# Designing a minibinder against a Natrialbaceae transcriptional regulator

The target is a transcriptional regulator from Natrialbaceae, or possibly one domain of it.

Target sequence: MSRERIEREVLKALAAQAPLHVMDLSNIITEHPVSVDLACARLHKQNQTFPVGRGVYDVTDRGWRRLEALDDGQQESSRLEG

Starting binder: SEEEKEELKREIKRFAELAADKARLERGEDDEEVNRIAEALAKVDSMSDEETYEVFKEAFEIVKDVLSPKDRKRLEEAIEKFKELI

Computed backbone of the complex, before any changes:
């Protein structure tokens, strides 16, 4: 699974159930715990997640916007010109 | 190989640290056994390979009950492979 796909799955899981520990995220998205940990670290550097405890994450406002943009990317503003 | 051993050591260290963090969430932040192995794990980079292996084995025994069956197998197999490379 690509790094971007893991990051998207992490954001989706956190949006639904945050805060979550990396080990719980790993079980939810069915990826190796170390791979999920790396994804959480990358998202944190991008200010899309933030830690609320050791190995426990939640989603920032920016992370929410990334997830919404991915969901709306195909239909973004198709009829909202003005 | 030496590079394979180093990569595996890093993987096991991080995996065991994550498991210890979860064990603290389930058993309490004051759990003496979990806190002791978490401190030992943080120091494996300054240990011999033999000492590192012993820390990994003990960490597994302390945290295995908080791991899913799949993660328990993953960690156990990684530790066994590390033993073969040292």
């Amino acid at each position: 699974m690509s790094r971007e796909r893991i990051e998207r799955e992490v954001l989706k899981a956190l949006a639904a159930q945050a805060p979550l520990h990396v080990m719980d995220l790993s079980n939810i998205i069915t990826e190796h715990p170390v791979s999920v940990d790396l994804a959480c670290a990358r998202l944190h550097k991008q200010n899309q997640t933030f830690p609320v405890g050791r190995g426990v994450y939640d989603v920032t406002d920016r992370g929410w916007r990334r997830l919404e943009a991915l969901d709306d990317g195909q239909q973004e503003s198709s009829r909202l010109e003005g | 190989s030496e590079e394979e051993k180093e990569e595996l050591k890093r993987e096991i260290k991080r995996f065991a640290e994550l498991a210890a963090d979860k064990a603290r969430l389930e058993r309490g932040e004051d759990d003496e056994e979990v806190n002791r192995i978490a401190e030992a794990l943080a120091k494996v980079d300054s240990m011999s390979d033999e000492e590192t292996y012993e820390v990994f084995k003990e960490a597994f025994e302390i945290v295995k009950d908080v791991l899913s069956p799949k993660d328990r197998k993953r960690l156990e197999e990684a530790i066994e492979k590390f033993k073969e490379l040292i």

All structures and binding outcomes here are computed predictions, not measurements.

## Binder helix 4 and the loop after helix 1

The starting binder is the first reference, the best design so far against which each candidate is judged. R74->T shortens a helix 4 arginine that rests against target H32. The takeaway is that predicted binding holds steady. Threonine only grazes H32, and binder D71 leaves target P33, so neither contact seems essential.

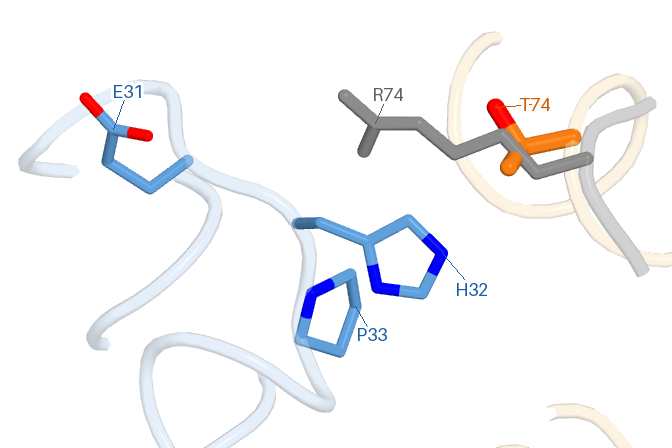
R74->T beside target E31, H32 and P33, with the old side chain gray, the new one orange and target residues blue. These views use one predicted model apiece and draw its polar contacts as dashes; the text follows the consensus of the predictions, so the two can differ.

R74->Y puts an aromatic ring in place of the same arginine on target H32. Here the predicted verdict is strongly unfavorable. Tyrosine packs against H32 and hydrogen-bonds to it, while binder D71 again leaves target P33. Threonine tolerates that same loss, so the contacts do not explain the drop.

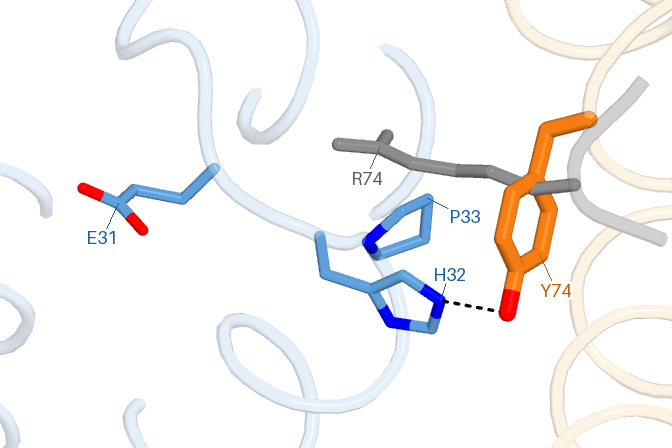
R74->Y beside target E31, H32 and P33.

E29->Q removes the charge from a loop residue that forms a salt bridge with target R54. This candidate is predicted to be about as good a binder as the reference. Glutamine makes no lasting target contact, which suggests that the bridge contributes little, as is common for exposed ion pairs.

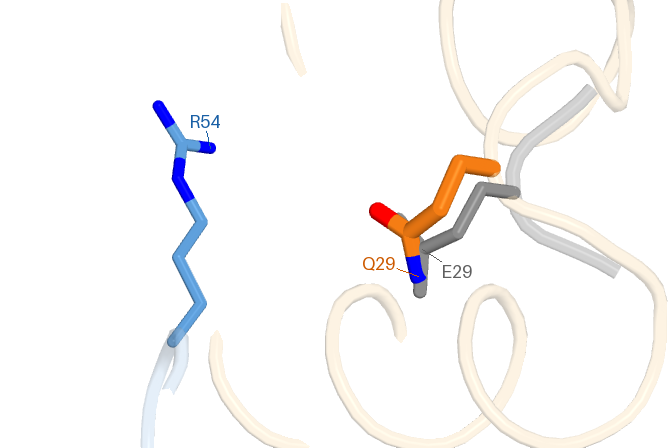
E29->Q near target R54.

## Along binder helix 1

E11->M replaces a glutamate lying against target H32. The predicted call is better, and this candidate becomes the reference. Methionine packs against target V34, though binder L18 loses touch with target P33. A flexible, nonpolar chain probably suits the valine surface better than a carboxylate, which is costly to strip of water.

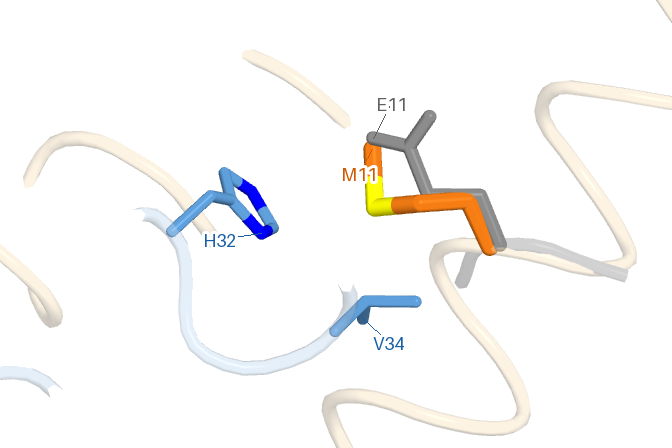
E11->M beside target H32 and V34.

K22->Y replaces a lysine that touches target H21 and forms a salt bridge with target D24. The binder ends up binding better in the prediction, and Y22 joins M11 in the reference. Tyrosine lies across target H21, M23 and D24 and hydrogen-bonds to D24, while binder L18 gives up M23. The likely advantage is a broad ring for packing combined with a hydroxyl that still gives the aspartate a partner.

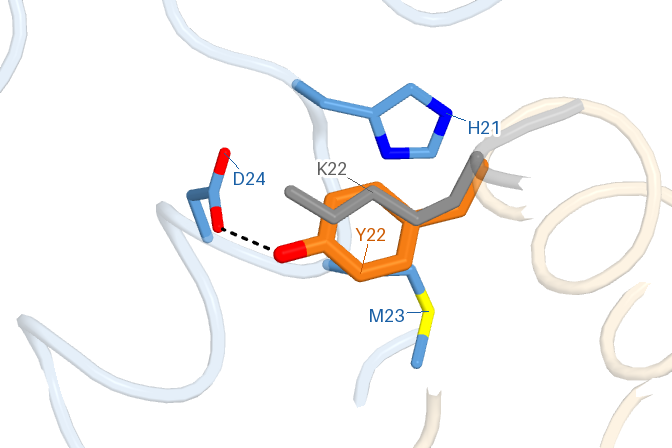
K22->Y beside target H21, M23 and D24.

R24->L removes a positive charge that sits against target R54, itself positive. The takeaway is that modelled binding stays about level. Leucine hardly reaches R54. Either the repulsion is mild, or its relief is offset by the lost packing.

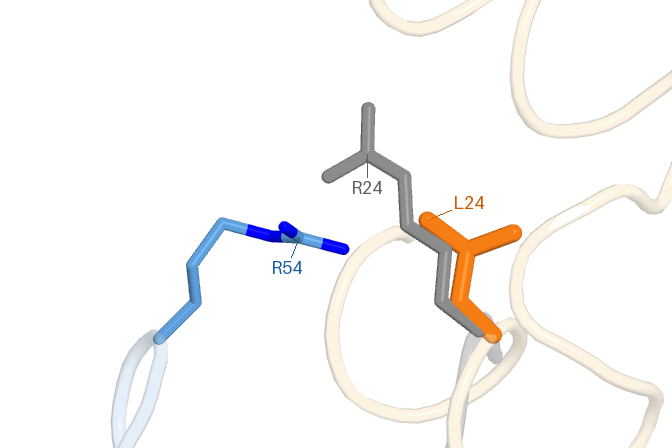
R24->L near target R54.

L18->E puts a charge on a residue that packs against target V22 and D37. The predicted verdict is heavily unfavorable. No reliable binding arrangement emerges, so new contacts cannot be read. A carboxylate here would probably be partly buried beside a valine and repelled by the aspartate.

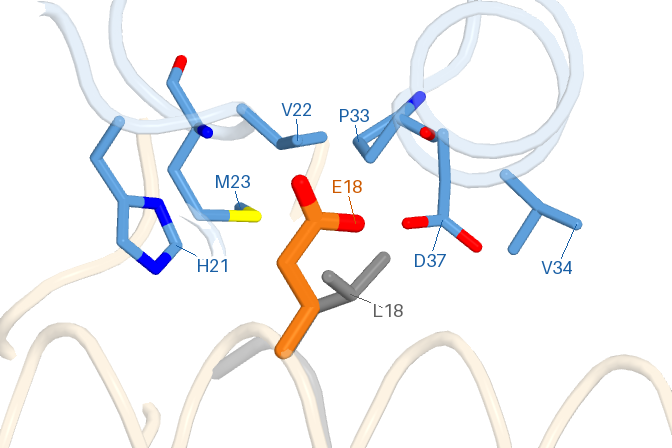
L18->E laid onto the reference pose, among target H21, V22, M23, P33, V34 and D37.

F15->V shrinks the residue covering target H32, P33 and V34. This candidate is predicted to be a far worse binder than the reference. Valine only brushes H32 and V34, and binder D71 loses P33. Binder M11 picks up target H32 and binder L18 picks up target H21 and M23, but these apparently cannot replace the ring's broad coverage.

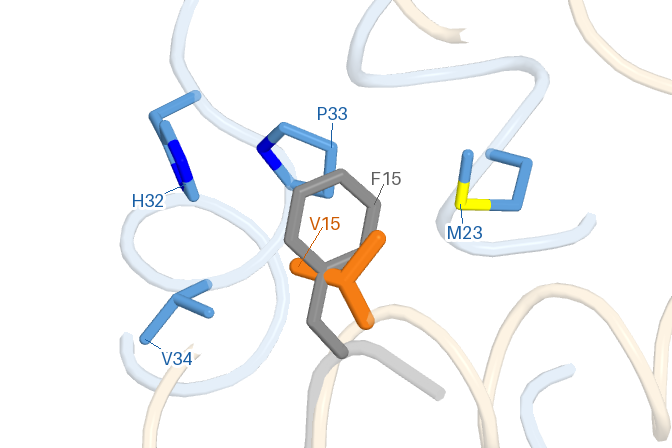
F15->V beside target M23, H32, P33 and V34.

## Around target H21, M23 and P33

D71->Y enlarges a helix 4 residue that touches target M23 and P33. The predicted call is much worse. Tyrosine packs against target H32 and P33 and hydrogen-bonds to the backbone of target E31, but no longer touches M23. Binder L18 regains P33 and binder R74 leaves H32. These exchanges offer no clear reason for so large a decline.

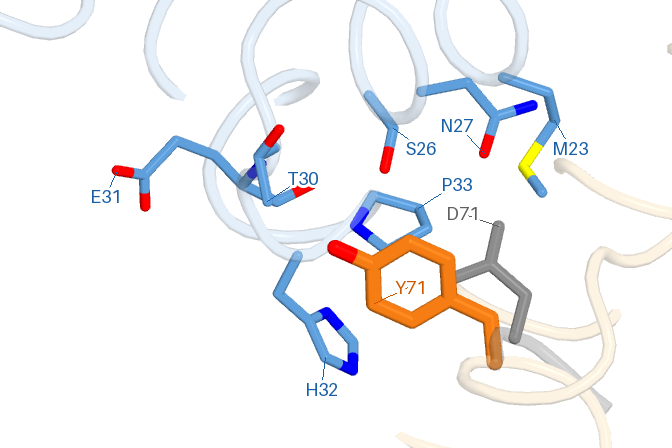
D71->Y among target M23, S26, N27, T30, E31, H32 and P33.

F15->L, D21->E and L25->F come together. In the reference, binder F15 covers target H32, P33 and V34, binder D21 forms a salt bridge with target R54, and binder L25 touches target H21. The candidate ends up with far weaker predicted binding.

L15 lies on target M23 and P33, E21 touches R54 without the bridge, and F25 spans target H21 and V56. Among other shifts, binder M11 loses target V34 and binder D71 loses P33. Removing the F15 ring is a plausible cause, given the valine result, but no mutation here is tested alone.

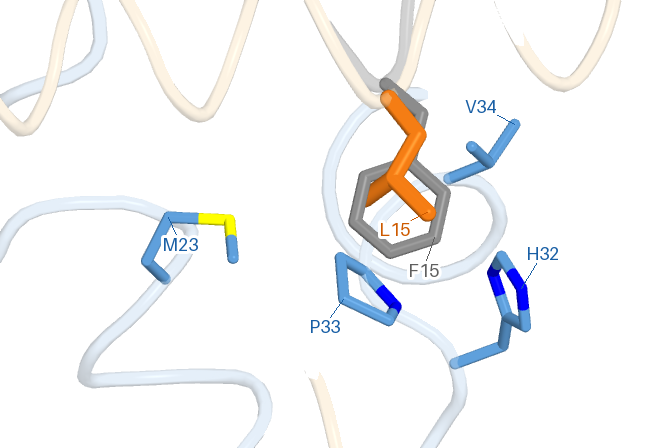
F15->L beside target M23, H32, P33 and V34.

L25->K puts a charge on the leucine resting against target H21. The takeaway is that predicted binding deteriorates. Lysine keeps that contact, so the cost may lie in bringing a charged, more mobile chain to a spot that prefers nonpolar packing.

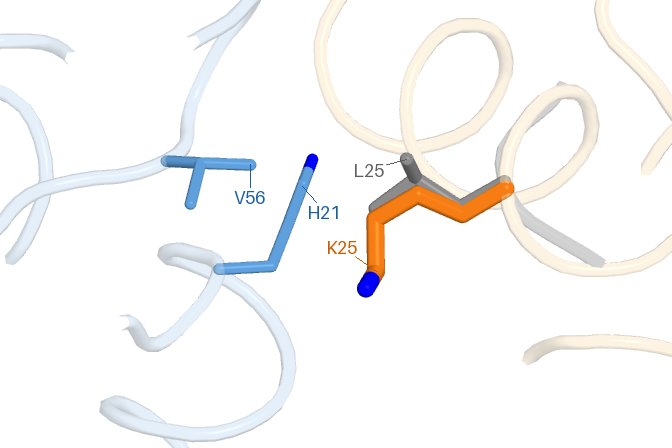
L25->K beside target H21 and V56.

Y22->L replaces the tyrosine that spans target H21, M23 and D24 and hydrogen-bonds to D24. The computed verdict is sharply unfavorable. Leucine keeps H21 and M23 but loses D24 entirely. Binder F15 and L18 gain M23 and binder D21 gains H21, without making up the difference. Both lysine and tyrosine offer D24 a polar partner, so hydrophobic packing alone seems insufficient here.

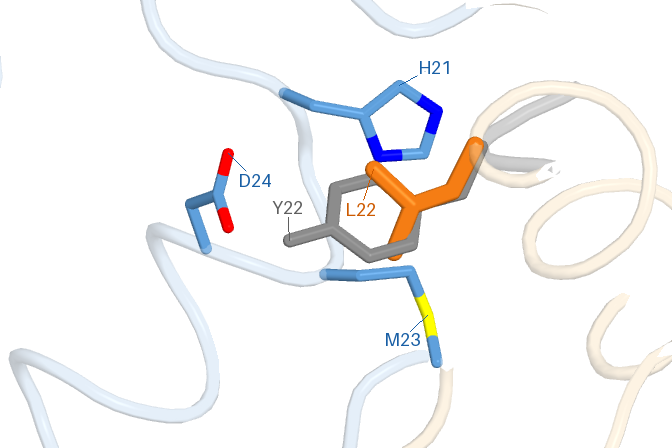
Y22->L beside target H21, M23 and D24.

D71->T places a small, neutral residue where aspartate touches target M23 and P33. This candidate is expected to bind about as well as the reference, which stays unchanged. Threonine hydrogen-bonds to target N27, as does binder S68, while binder F15 and L67 settle against M23. The new contacts appear to balance those given up.

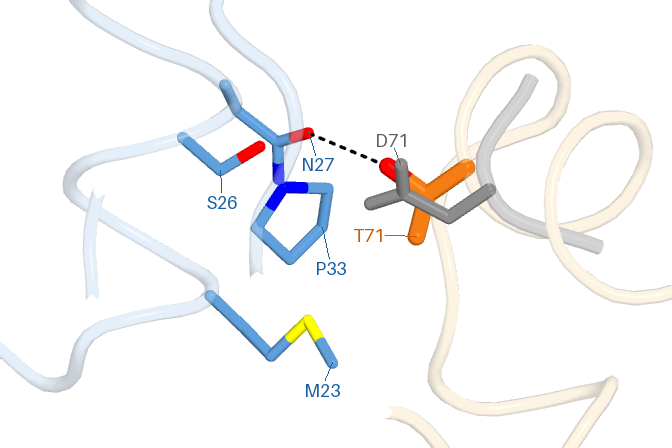
D71->T among target M23, S26, N27 and P33.

## Across the binding face

M11->L, F15->T and D21->Y alter the residues that meet, respectively, target V34, the target's H32 to V34 stretch, and target R54. The predicted call is far worse. The binder has no dependable placement on the target. Another small side chain at binder position 15 is a reasonable suspect, though the mutations cannot be separated.

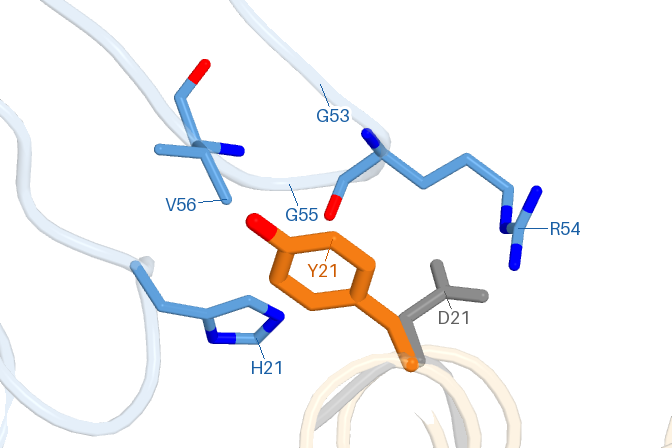
D21->Y laid onto the reference pose, near target H21, R54 and V56.

L18->F, D21->Y and L67->I change the leucine on target V22 and D37, the aspartate paired with target R54, and a loop leucine that skims target M23. The binder ends up binding much worse in the model, and its position is again uncertain. Larger rings might crowd the helix 1 face, but the blame cannot be assigned.

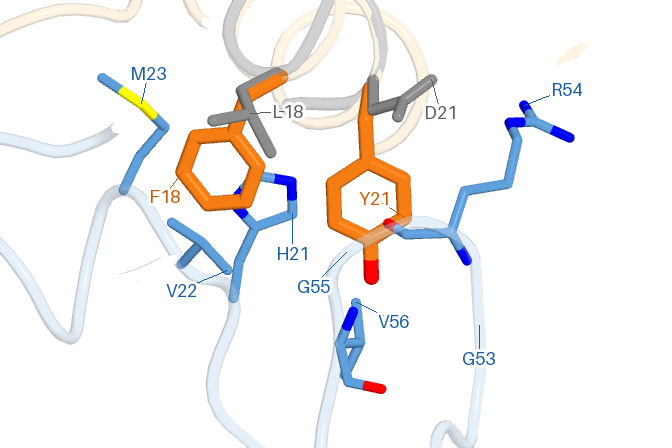
L18->F and D21->Y laid onto the reference pose, near target H21, V22, M23, R54 and V56.

F15->Y, L18->Y and E29->R change the residues on target H32 to V34, on target V22 and D37, and opposite target R54. The takeaway is that predicted binding deteriorates severely. No trustworthy complex results. Added bulk and hydroxyls on a largely nonpolar patch could be responsible, as could a new positive charge facing R54.

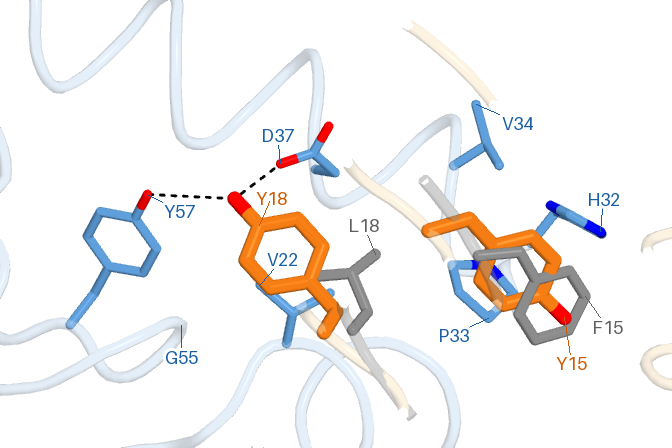
L18->Y and F15->Y near target V22, H32, P33, V34 and D37.

D21->E, K70->I and D71->W come together. Binder D21 pairs with target R54, binder K70 has no lasting target contact, and binder D71 touches target M23 and P33. The predicted verdict is favorable, and all three mutations enter the reference.

Tryptophan spreads over target M23, T30, E31, H32 and P33 and hydrogen-bonds to target S26 and N27. E21 trades the salt bridge for packing and a hydrogen bond with target H21, while still touching R54. I70 stays off the target. Binder M11, R14 and L18 gain target H32, V34 and P33 respectively, while binder R24 and R74 lose their packing.

W71 is a plausible contributor, since it keeps M23 and reaches S26 and N27, unlike tyrosine at that position. No candidate isolates it, however, so the credit belongs to the set.

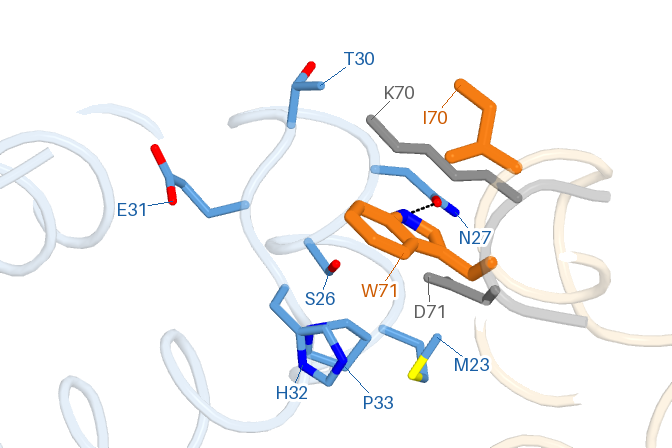
D71->W and K70->I near target M23, S26, N27, T30, E31, H32 and P33.

R14->P, F15->M and E21->Y all fall in helix 1. Binder R14 touches target V34 and forms a salt bridge with target D37, binder F15 covers target H32 and P33, and binder E21 meets target H21 and R54. This candidate is predicted to be a much poorer binder than the reference.

The binder shifts on the target. P14 lands on target P33, M15 on target M23, and Y21 on target V34, D37 and L38, with a hydrogen bond to D37. Binder L18 loses D37 and binder Y22 loses H21. Proline tends to disrupt helices and may contribute, as may the missing F15 ring.

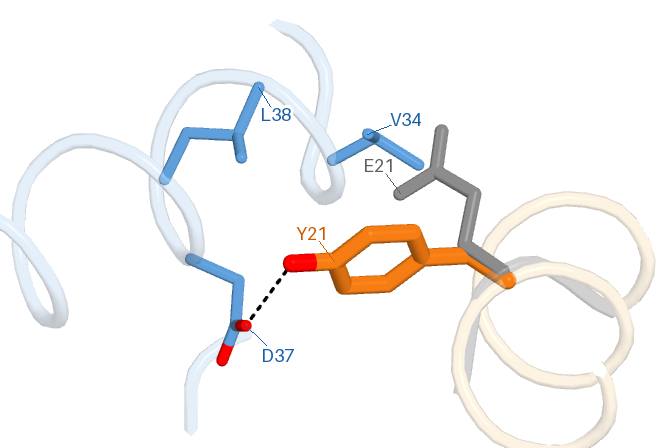
E21->Y beside target V34, D37 and L38, with the old binder laid onto the new pose.

## What this target wants from a binder

The best design carries E11->M, D21->E, K22->Y, K70->I and D71->W. It is predicted to bind far better than the starting binder, with a confidently modelled interface.

Final sequence: SEEEKEELKRMIKRFAELAAEYARLERGEDDEEVNRIAEALAKVDSMSDEETYEVFKEAFEIVKDVLSPIWRKRLEEAIEKFKELI

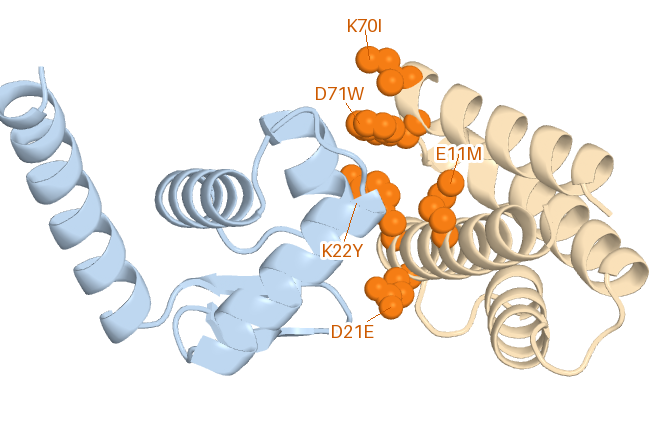
The final complex, with the target pale blue, the binder pale orange and the side chains that differ from the start as orange spheres.

The predictions favor a largely nonpolar helix 1 face against target V22 and H32 to V34, with methionine at binder position 11, phenylalanine at 15 and leucine at 18. Further along, they favor tyrosine at 22, which both packs and hydrogen-bonds to target D24, and leucine over lysine at 25, beside target H21. Binder R14 supplies a salt bridge to target D37, though its value is not tested alone.

On helix 4, the favored design has tryptophan at 71, bridging target M23 and the T30 to P33 stretch while hydrogen-bonding to S26 and N27. That preference is established only together with binder E21, which engages target H21, and binder I70. Removing the charge at binder position 24 or 29, near target R54, makes little predicted difference.

The predictions argue against shrinking binder F15, putting a carboxylate at 18 or a lysine at 25, leaving target D24 without a polar partner, and placing tyrosine at 71 or 74. Those last substitutions show that an extra ring and hydrogen bond do not guarantee better predicted binding. Aromatics at 18, tyrosine at 21 and proline at 14 also warrant caution, though they appear only in combinations.